Engineer: The site centres on a tyrosine in a strand of a Mucilaginibacter universal stress protein, and the binder is an 80-residue minibinder.

The target sequence is: MKTLLIPTDFKLQSLNCIPQLAKQVYPHKLNVLMVHMLGITDSISELLMLSRRSAEYRHIPDAFYRACNEIRSNETNNVIDIHIEFFYGNTVAAFKNFLDANDVHAIVNLQNYDYELLTEKSIDPAVLIYRGGKPIIDADPTLPITTQVPELKEELETQNV

The starting binder is: SLDRVSAQAIRHRDLILVILKFRSGNSALFLFDPDGDVLRIVGHDADDHPNLDVFSPEELEQALAIARRNLDRLRRDERQ

The predicted pose of the binder on its target:
């Protein structure tokens, strides 16, 4: 099993490379960690609330969850799971610890990707991903999307012809 | 036994927090002082209610062991 970290702003485009990445790690099974990076507050009372899942997870669109489930269902022969996590911090040491604690094999760099900072605390992943000490896999999410929604649209369009 | 899905350690000044999330949806946060002693344990259940009782004493001991490994790893990485 190989765990890959993909920095995400929760746009569906950040998921587009997963089917190709699954082929790249074959014959290993693929585990995906979709990570949004957040700065930390200087308030200990706010930090003690980070065990709550709902505070940050409310920013994740339902469509993103559905797309993760669809990819996992269609890639079940080689994709074990897709997890969504938040990394809290801005230091290389914290990021290295996060990578090791979560068994990350490599980090995906999304090429030609217009990364959006969703919140005031959101950090551009380019700040840390090259300094984490893990291999980098460059992937271009602008290549053709392999999702169930586009296949359904093509089927309907063919039927109308 | 505990099925951990994620772990991370966060330094805040001279304190370290370790956050563990489990497949059950429960979570545990351990606050460590500069000597590595536990100052506080915070638990939340899958519905985000404060609740440490979702963990058995054995599960809390296992979670603490995981948290101490994360604490030690962060300190090692900081010395690099």
């Amino acid at each position: 099993m190989k765990t890959l970290l993909i920095p995400t702003d929760f746009k569906l485009q950040s998921l587009n490379c997963i089917p190709q990445l699954a082929k790249q790690v074959y014959p290993h099974k693929l585990n995906v960690l979709m990570v949004h990076m957040l700065g930390i507050t200087d308030s200990i009372s706010e930090l003690l609330m980070l065990s709550r899942r709902s505070a940050e997870y409310r920013h994740i669109p339902d469509a993103f969850y559905r797309a993760c489930n669809e990819i996992r269902s269609n890639e079940t022969n080689n994709v074990i799971d897709i997890h969504i996590e938040f990394f809290y911090g801005n230091t290389v040491a914290a990021f290295k610890n996060f990578l090791d604690a979560n068994d990350v094999h490599a980090i995906v760099n999304l090429q030609n990707y217009d990364y959006e900072l969703l919140t005031e605390k959101s950090i551009d992943p380019a700040v840390l991903i090259y300094r984490g000490g893990k291999p980098i896999i460059d992937a271009d999410p602008t290549l053709p999307i392999t999702t169930q929604v586009p296949e359904l649209k093509e089927e309907l369009e063919t039927q109308n012809v | 036994s505990l099925d951990r899905v994620s772990a991370q350690a966060i330094r805040h000044r001279d304190l370290i927090l370790v956050i563990l999330k489990f497949r059950s949806g429960n979570s545990a946060l351990f606050l460590f002082d500069p000597d590595g002693d536990v100052l506080r344990i915070v638990g939340h259940d899958a519905d985000d209610h404060p609740n440490l009782d979702v963990f058995s004493p054995e599960e809390l001991e296992q979670a603490l062991a995981i948290a101490r490994r994360n604490l030690d790893r962060l300190r090692r990485d900081e010395r690099q």

How does it sit?

Analyst: Its first strand lies along the target strand carrying that tyrosine, Tyr88. Its sheet covers the target helix bearing Leu47 and Leu48, and its helix meets the target's Ala93 to Ala101. All structures and binding outcomes here are predicted, not measured.

Engineer: After Leu29→Glu, does the binder hold the target more or less avidly?

Analyst: Far less avidly, the predictions say. Leu29, on the binder's third strand, rests against target Leu48 and Ser51. Glutamate keeps only Ser51, and a charge probably suits this greasy spot poorly.

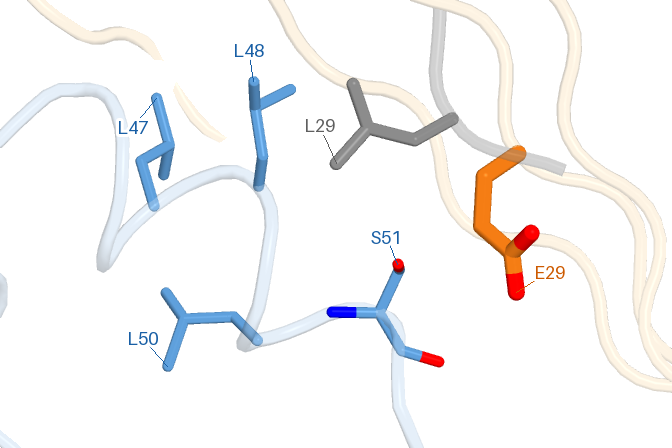
Leu29→Glu near target Leu48 and Ser51, with the old side chain gray, the new one orange and target residues blue. The close-ups each come from a single predicted structure, whose polar contacts are dashed; the text follows the consensus of the predictions, so the two can differ.

Engineer: Leu29→Met + Gln80→Arg: keep or toss?

Analyst: Toss; predicted binding worsens. Methionine retains leucine's partners, while the terminal arginine gives up a faint contact with target Lys96. Binder Glu78 also leaves target Ala93. Either replacement could be responsible.

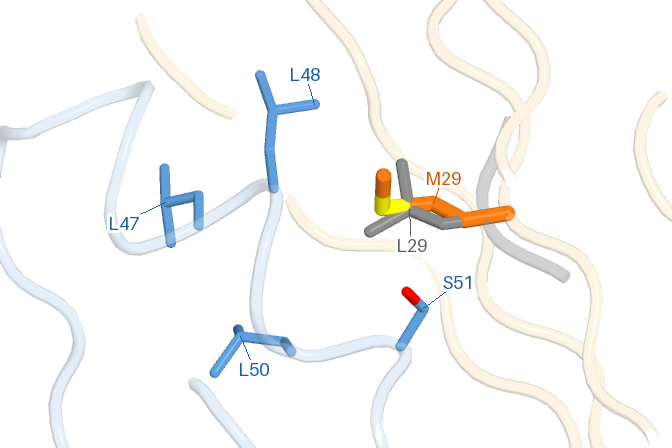
Leu29→Met near target Leu48 and Ser51.

Engineer: Evaluate Arg13→His + Asn70→Trp: better binder, worse or equivalent?

Analyst: Worse, as modelled. In a binder loop, histidine trades the salt bridge to target Asp42 for a hydrogen bond. Tryptophan adds packing on target Asp100 and Ala101, but its helix neighbour Arg73 stops packing on target Asn97. The two effects can't be separated.

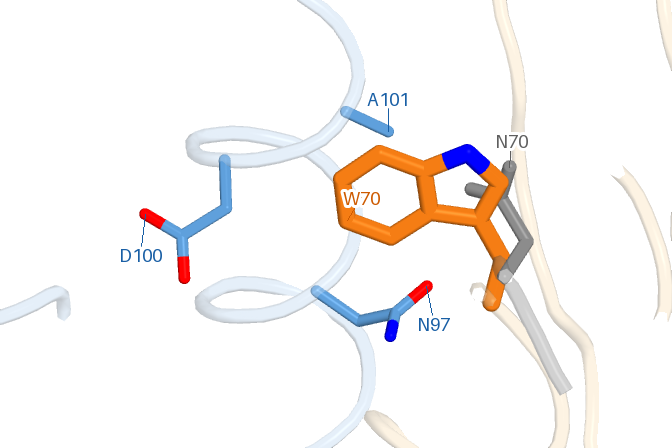
Asn70→Trp beside target Asn97, Asp100 and Ala101.

Engineer: For Arg11→Tyr, which way does binding move?

Analyst: Downward, by prediction. Both side chains only graze target Ile40 from the first strand, so local contacts don't explain it. Farther off, binder Leu29 loses target Ser51 and binder Leu74 loses target Ala93.

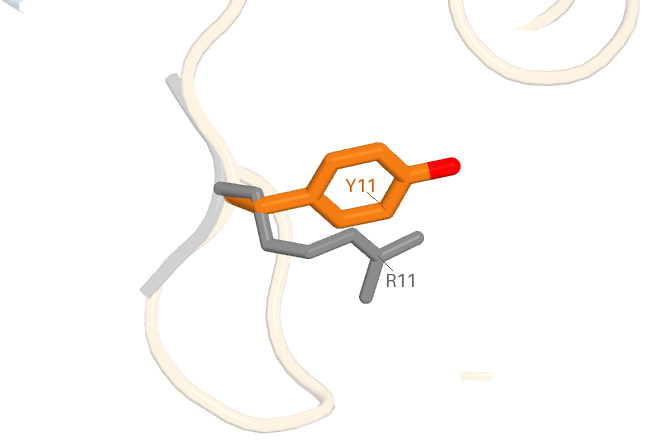
Arg11→Tyr, with no target residue close enough to draw.

Engineer: Should I prioritize Ile10→Lys + Leu17→Lys?

Analyst: No; predicted binding falls steeply. Ile10, on the first strand, covers target Ile40 and Tyr88, and Leu17, on the second, covers target Ile44 and Leu47. The mutant has no reliable placement, plausibly because this hydrophobic patch offers nothing to offset buried charge.

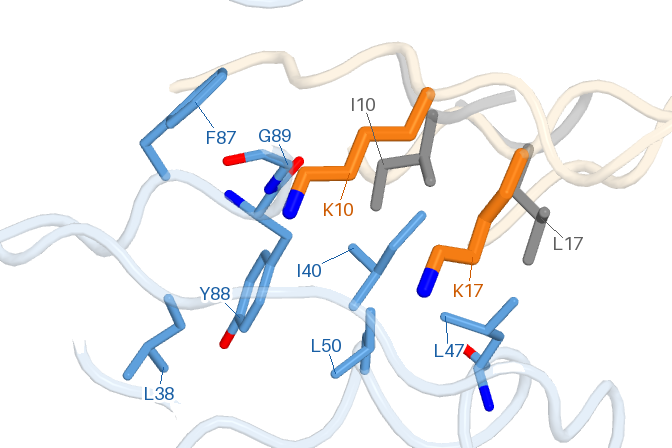
Ile10→Lys + Leu17→Lys laid onto the parent's pose, near target Ile40, Leu47 and Tyr88.

Engineer: What would you anticipate from Ala9→Ile?

Analyst: A decline in computed binding. This first-strand alanine brushes target Ala94 and Asn97, whereas isoleucine finds no lasting partner. Despite gains by adjacent residues, binder Ile10 loses target Tyr88 and binder Leu31 loses target Leu48. The extra bulk may disturb the fit.

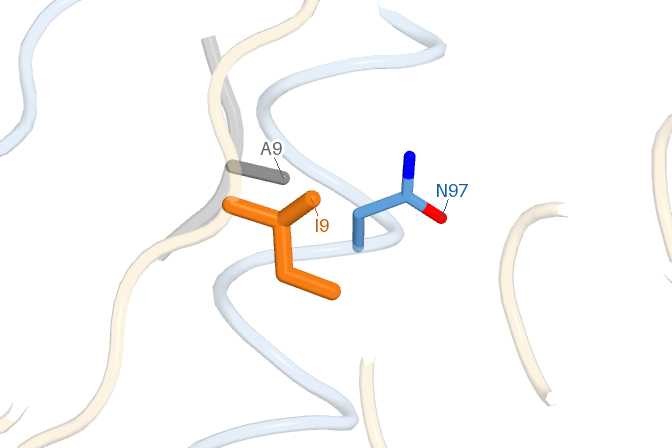
Ala9→Ile near target Asn97.

Engineer: After Val42→Ser, is binding more or less avid?

Analyst: Apparently neither; predicted binding is about level. From the fourth strand, both residues only skim target Leu48 and Ser51, so polarity seems to matter little here.

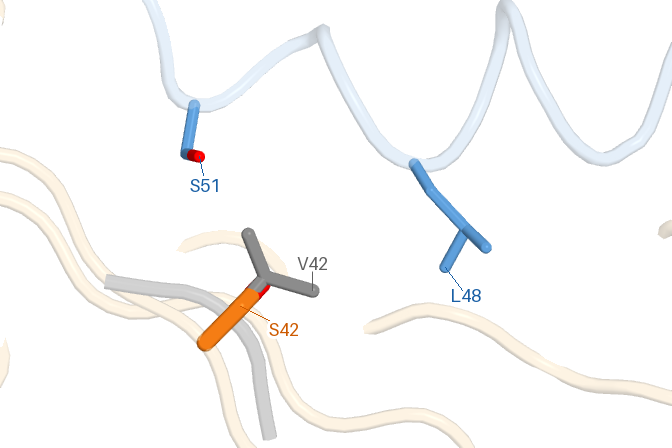
Val42→Ser near target Leu48 and Ser51.

Engineer: Arg4→Lys + Ile10→Leu: keep or toss?

Analyst: Keep; predicted binding improves, and this becomes the parent sequence. Near the binder's N-terminus, lysine preserves the hydrogen bond to target Ala101's backbone. Leucine stays on target Ile40 but leaves Tyr88. Binder Asn70 and Arg73 gain hydrogen bonds to target Asn97, which may help, though neither replacement can be credited alone.

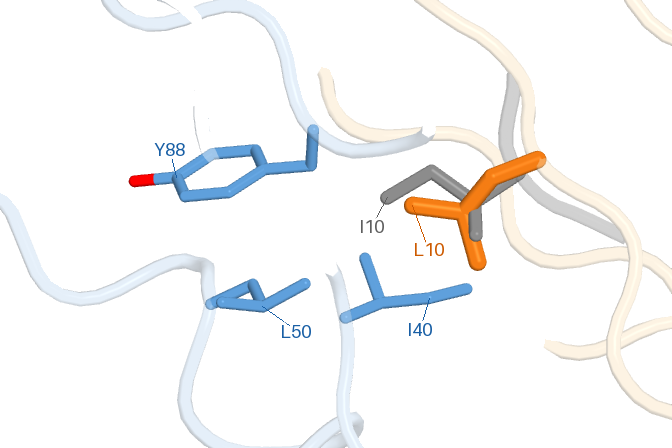
Ile10→Leu among target Ile40, Leu50 and Tyr88.

Engineer: Is Asp77→Tyr better, worse or equivalent?

Analyst: Better, by prediction, so it joins the parent sequence. On the binder's helix, aspartate touches target Ala93 but sits near the like-charged target Asp100. Tyrosine spreads across target Ala93, Lys96, Asn97 and Asp100, and hydrogen-bonds to that aspartate. Relieved repulsion and wider packing probably both contribute.

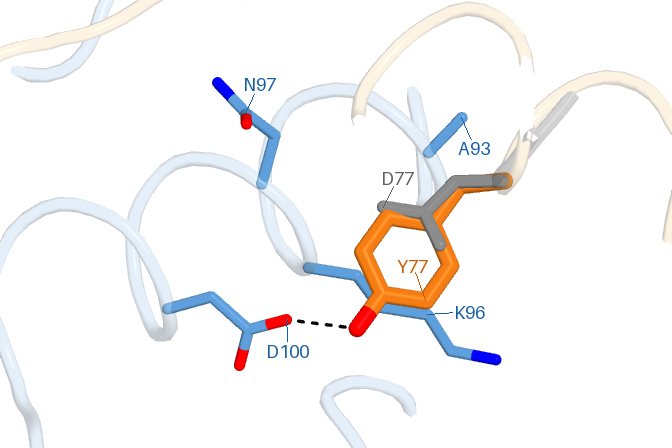
Asp77→Tyr against target Ala93, Lys96, Asn97 and Asp100.

Engineer: Which direction does Ser6→Asp + Ala9→Tyr take binding?

Analyst: Sharply downward in the model. Ser6, on the first strand, hydrogen-bonds to target Glu85. In the mutant the binder shifts, Asp6 lands on target Tyr88, and Tyr9 has no stable partner. Hydrogen bonds from binder residues 4, 7 and 8 to target Ala101, Asn102 and Phe86 break. Repulsion from that glutamate, bulk at position 9, or both could be the cause.

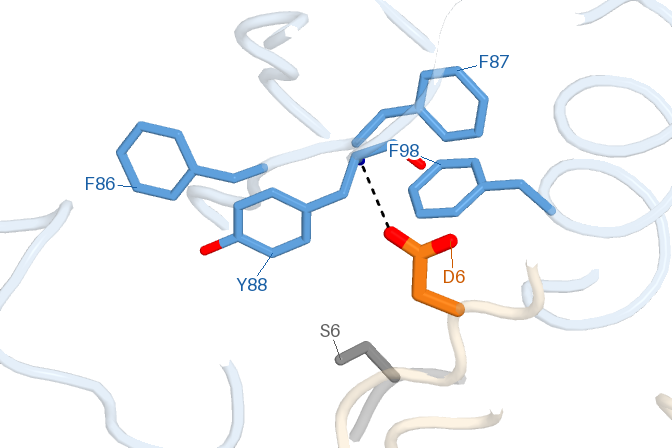
Ser6→Asp near target Phe86 and Tyr88, with the old binder laid onto the new pose.

Engineer: Does Leu15→Glu + Phe22→Tyr deserve priority?

Analyst: Not particularly; expected binding hardly changes. On the second strand, position 15 stays at the fringe of target Ile44, while position 22 loses a backbone hydrogen bond to target Arg53. Binder Lys4's bond to target Ala101 goes too, so both bonds look dispensable.

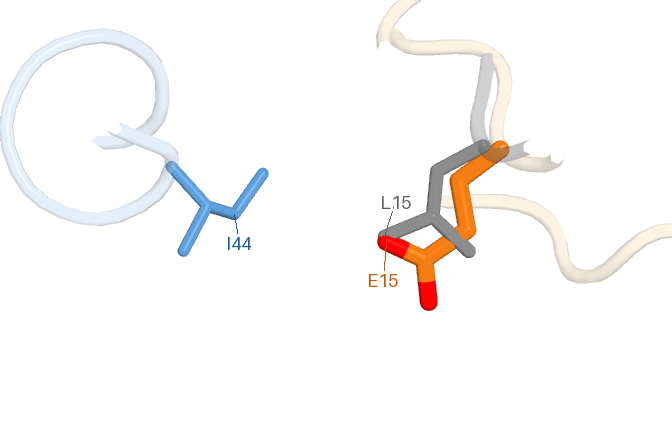
Leu15→Glu near target Ile44.

Engineer: What do you expect of Lys4→Asn + Gln8→Tyr?

Analyst: A predicted decline. Asn4 no longer reaches target Ala101. Tyr8 still packs on target Tyr88 and Phe98, but lacks glutamine's hydrogen bonds to the backbone of target Phe86 and Tyr88. Since the previous mutant tolerates losing the Ala101 bond, I suspect position 8, without proof.

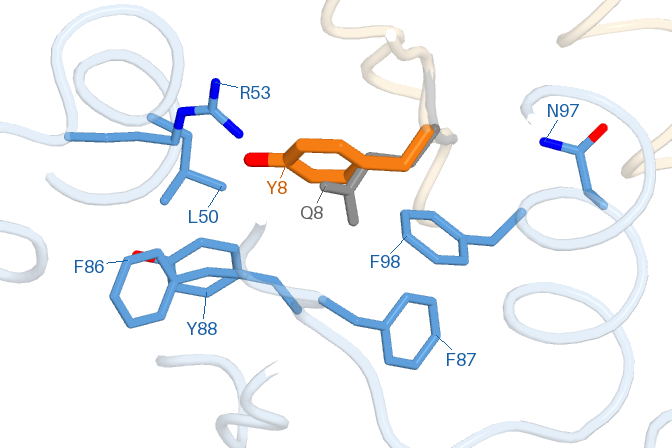
Gln8→Tyr among target Phe86, Tyr88 and Phe98.

Engineer: After Gln8→Asn + Lys21→Gln, more avid or less?

Analyst: Much the same, as computed. Asparagine, another amide, keeps glutamine's hydrogen bonds and packing. On the second strand, Gln21 gives up a salt bridge to target Glu85 and a hydrogen bond to target Tyr57, but bonds to target Arg53, perhaps compensating.

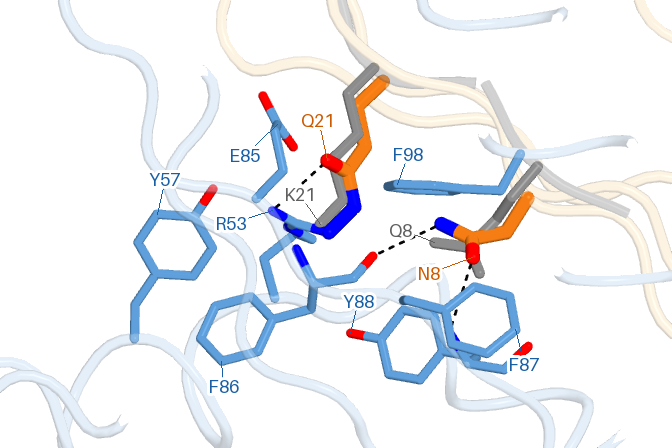
Gln8→Asn + Lys21→Gln near target Arg53, Tyr57, Glu85, Phe86 and Tyr88.

Engineer: Val5→Pro + Tyr77→Asp: keep or toss?

Analyst: Toss; modelled binding weakens. Proline, a poor strand former, loses valine's contact with target His83. Asp77 loses target Asn97 and again brings negative charge near target Asp100. That fits the earlier gain from tyrosine, though proline may add a cost.

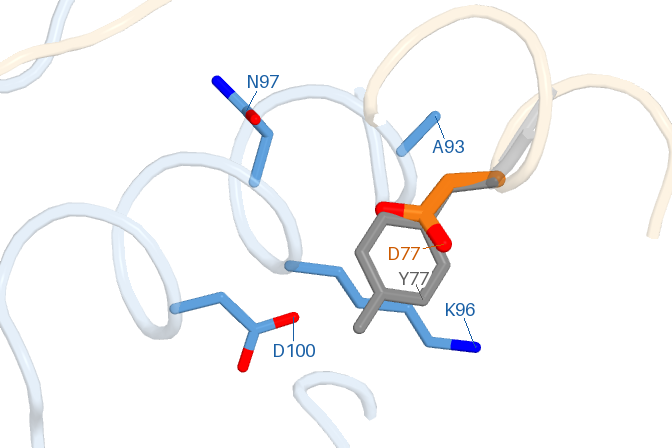
Tyr77→Asp near target Ala93, Lys96, Asn97 and Asp100.

Engineer: How do you rate Ser6→Gly + Leu29→Pro?

Analyst: As a worse binder, by prediction. Glycine has no hydroxyl for target Glu85, and proline keeps target Ser51 but loses Leu48. Both also tend to destabilize strands, so the blame can't be assigned.

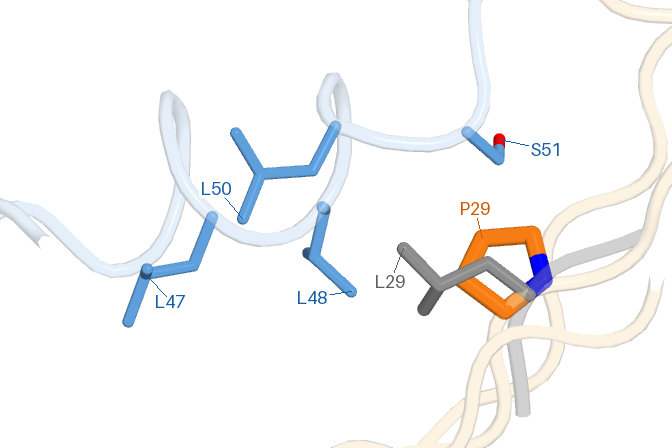
Leu29→Pro near target Leu48 and Ser51.

Engineer: For Arg13→Asp, which way does binding go?

Analyst: Neither way appreciably, in the predictions. The salt bridge to target Asp42 disappears and nothing replaces it, so this loop contact seems to contribute little. That points tentatively to tryptophan in the earlier Arg13→His + Asn70→Trp mutant.

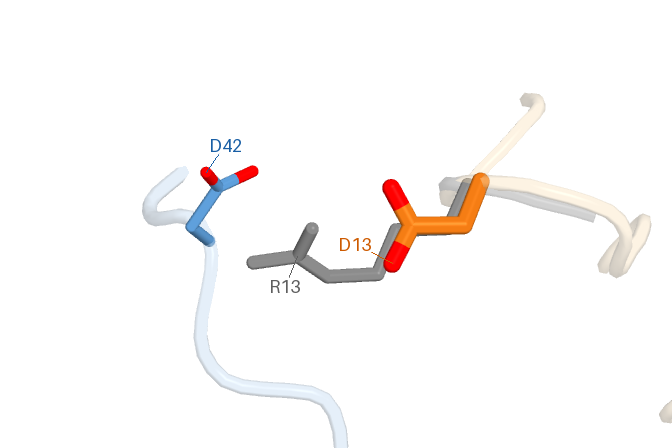
Arg13→Asp near target Asp42.

Engineer: Which design comes out best overall?

Analyst: The one carrying Arg4→Lys + Ile10→Leu + Asp77→Tyr. It is predicted to bind far better than the start, with a confidently modelled interface.

Its sequence is: SLDKVSAQALRHRDLILVILKFRSGNSALFLFDPDGDVLRIVGHDADDHPNLDVFSPEELEQALAIARRNLDRLRRYERQ

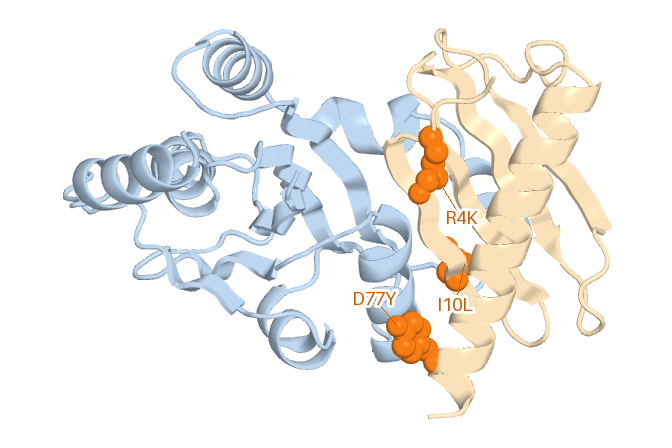
The final complex, with the target pale blue, the binder pale orange and side chains that differ from the start as orange spheres.

Engineer: So what does this target want from a binder?

Analyst: The predictions favor hydrophobic side chains at binder positions 10, 17 and 29, leucine in the best design, covering target Ile40, Ile44, Leu47 and Leu48. Along the first strand, they favor serine at 6 for target Glu85, an amide at 8 for the backbone of target Phe86 and Tyr88, and a small residue at 9. On the helix, they favor tyrosine at 77, spanning target Ala93 to Asp100. Binder positions 13, 15 and 42 look permissive.

They disfavor charge on the hydrophobic patch and an acid facing target Asp100. Proline or glycine in these strands also looks unwise, though that evidence comes only from paired replacements.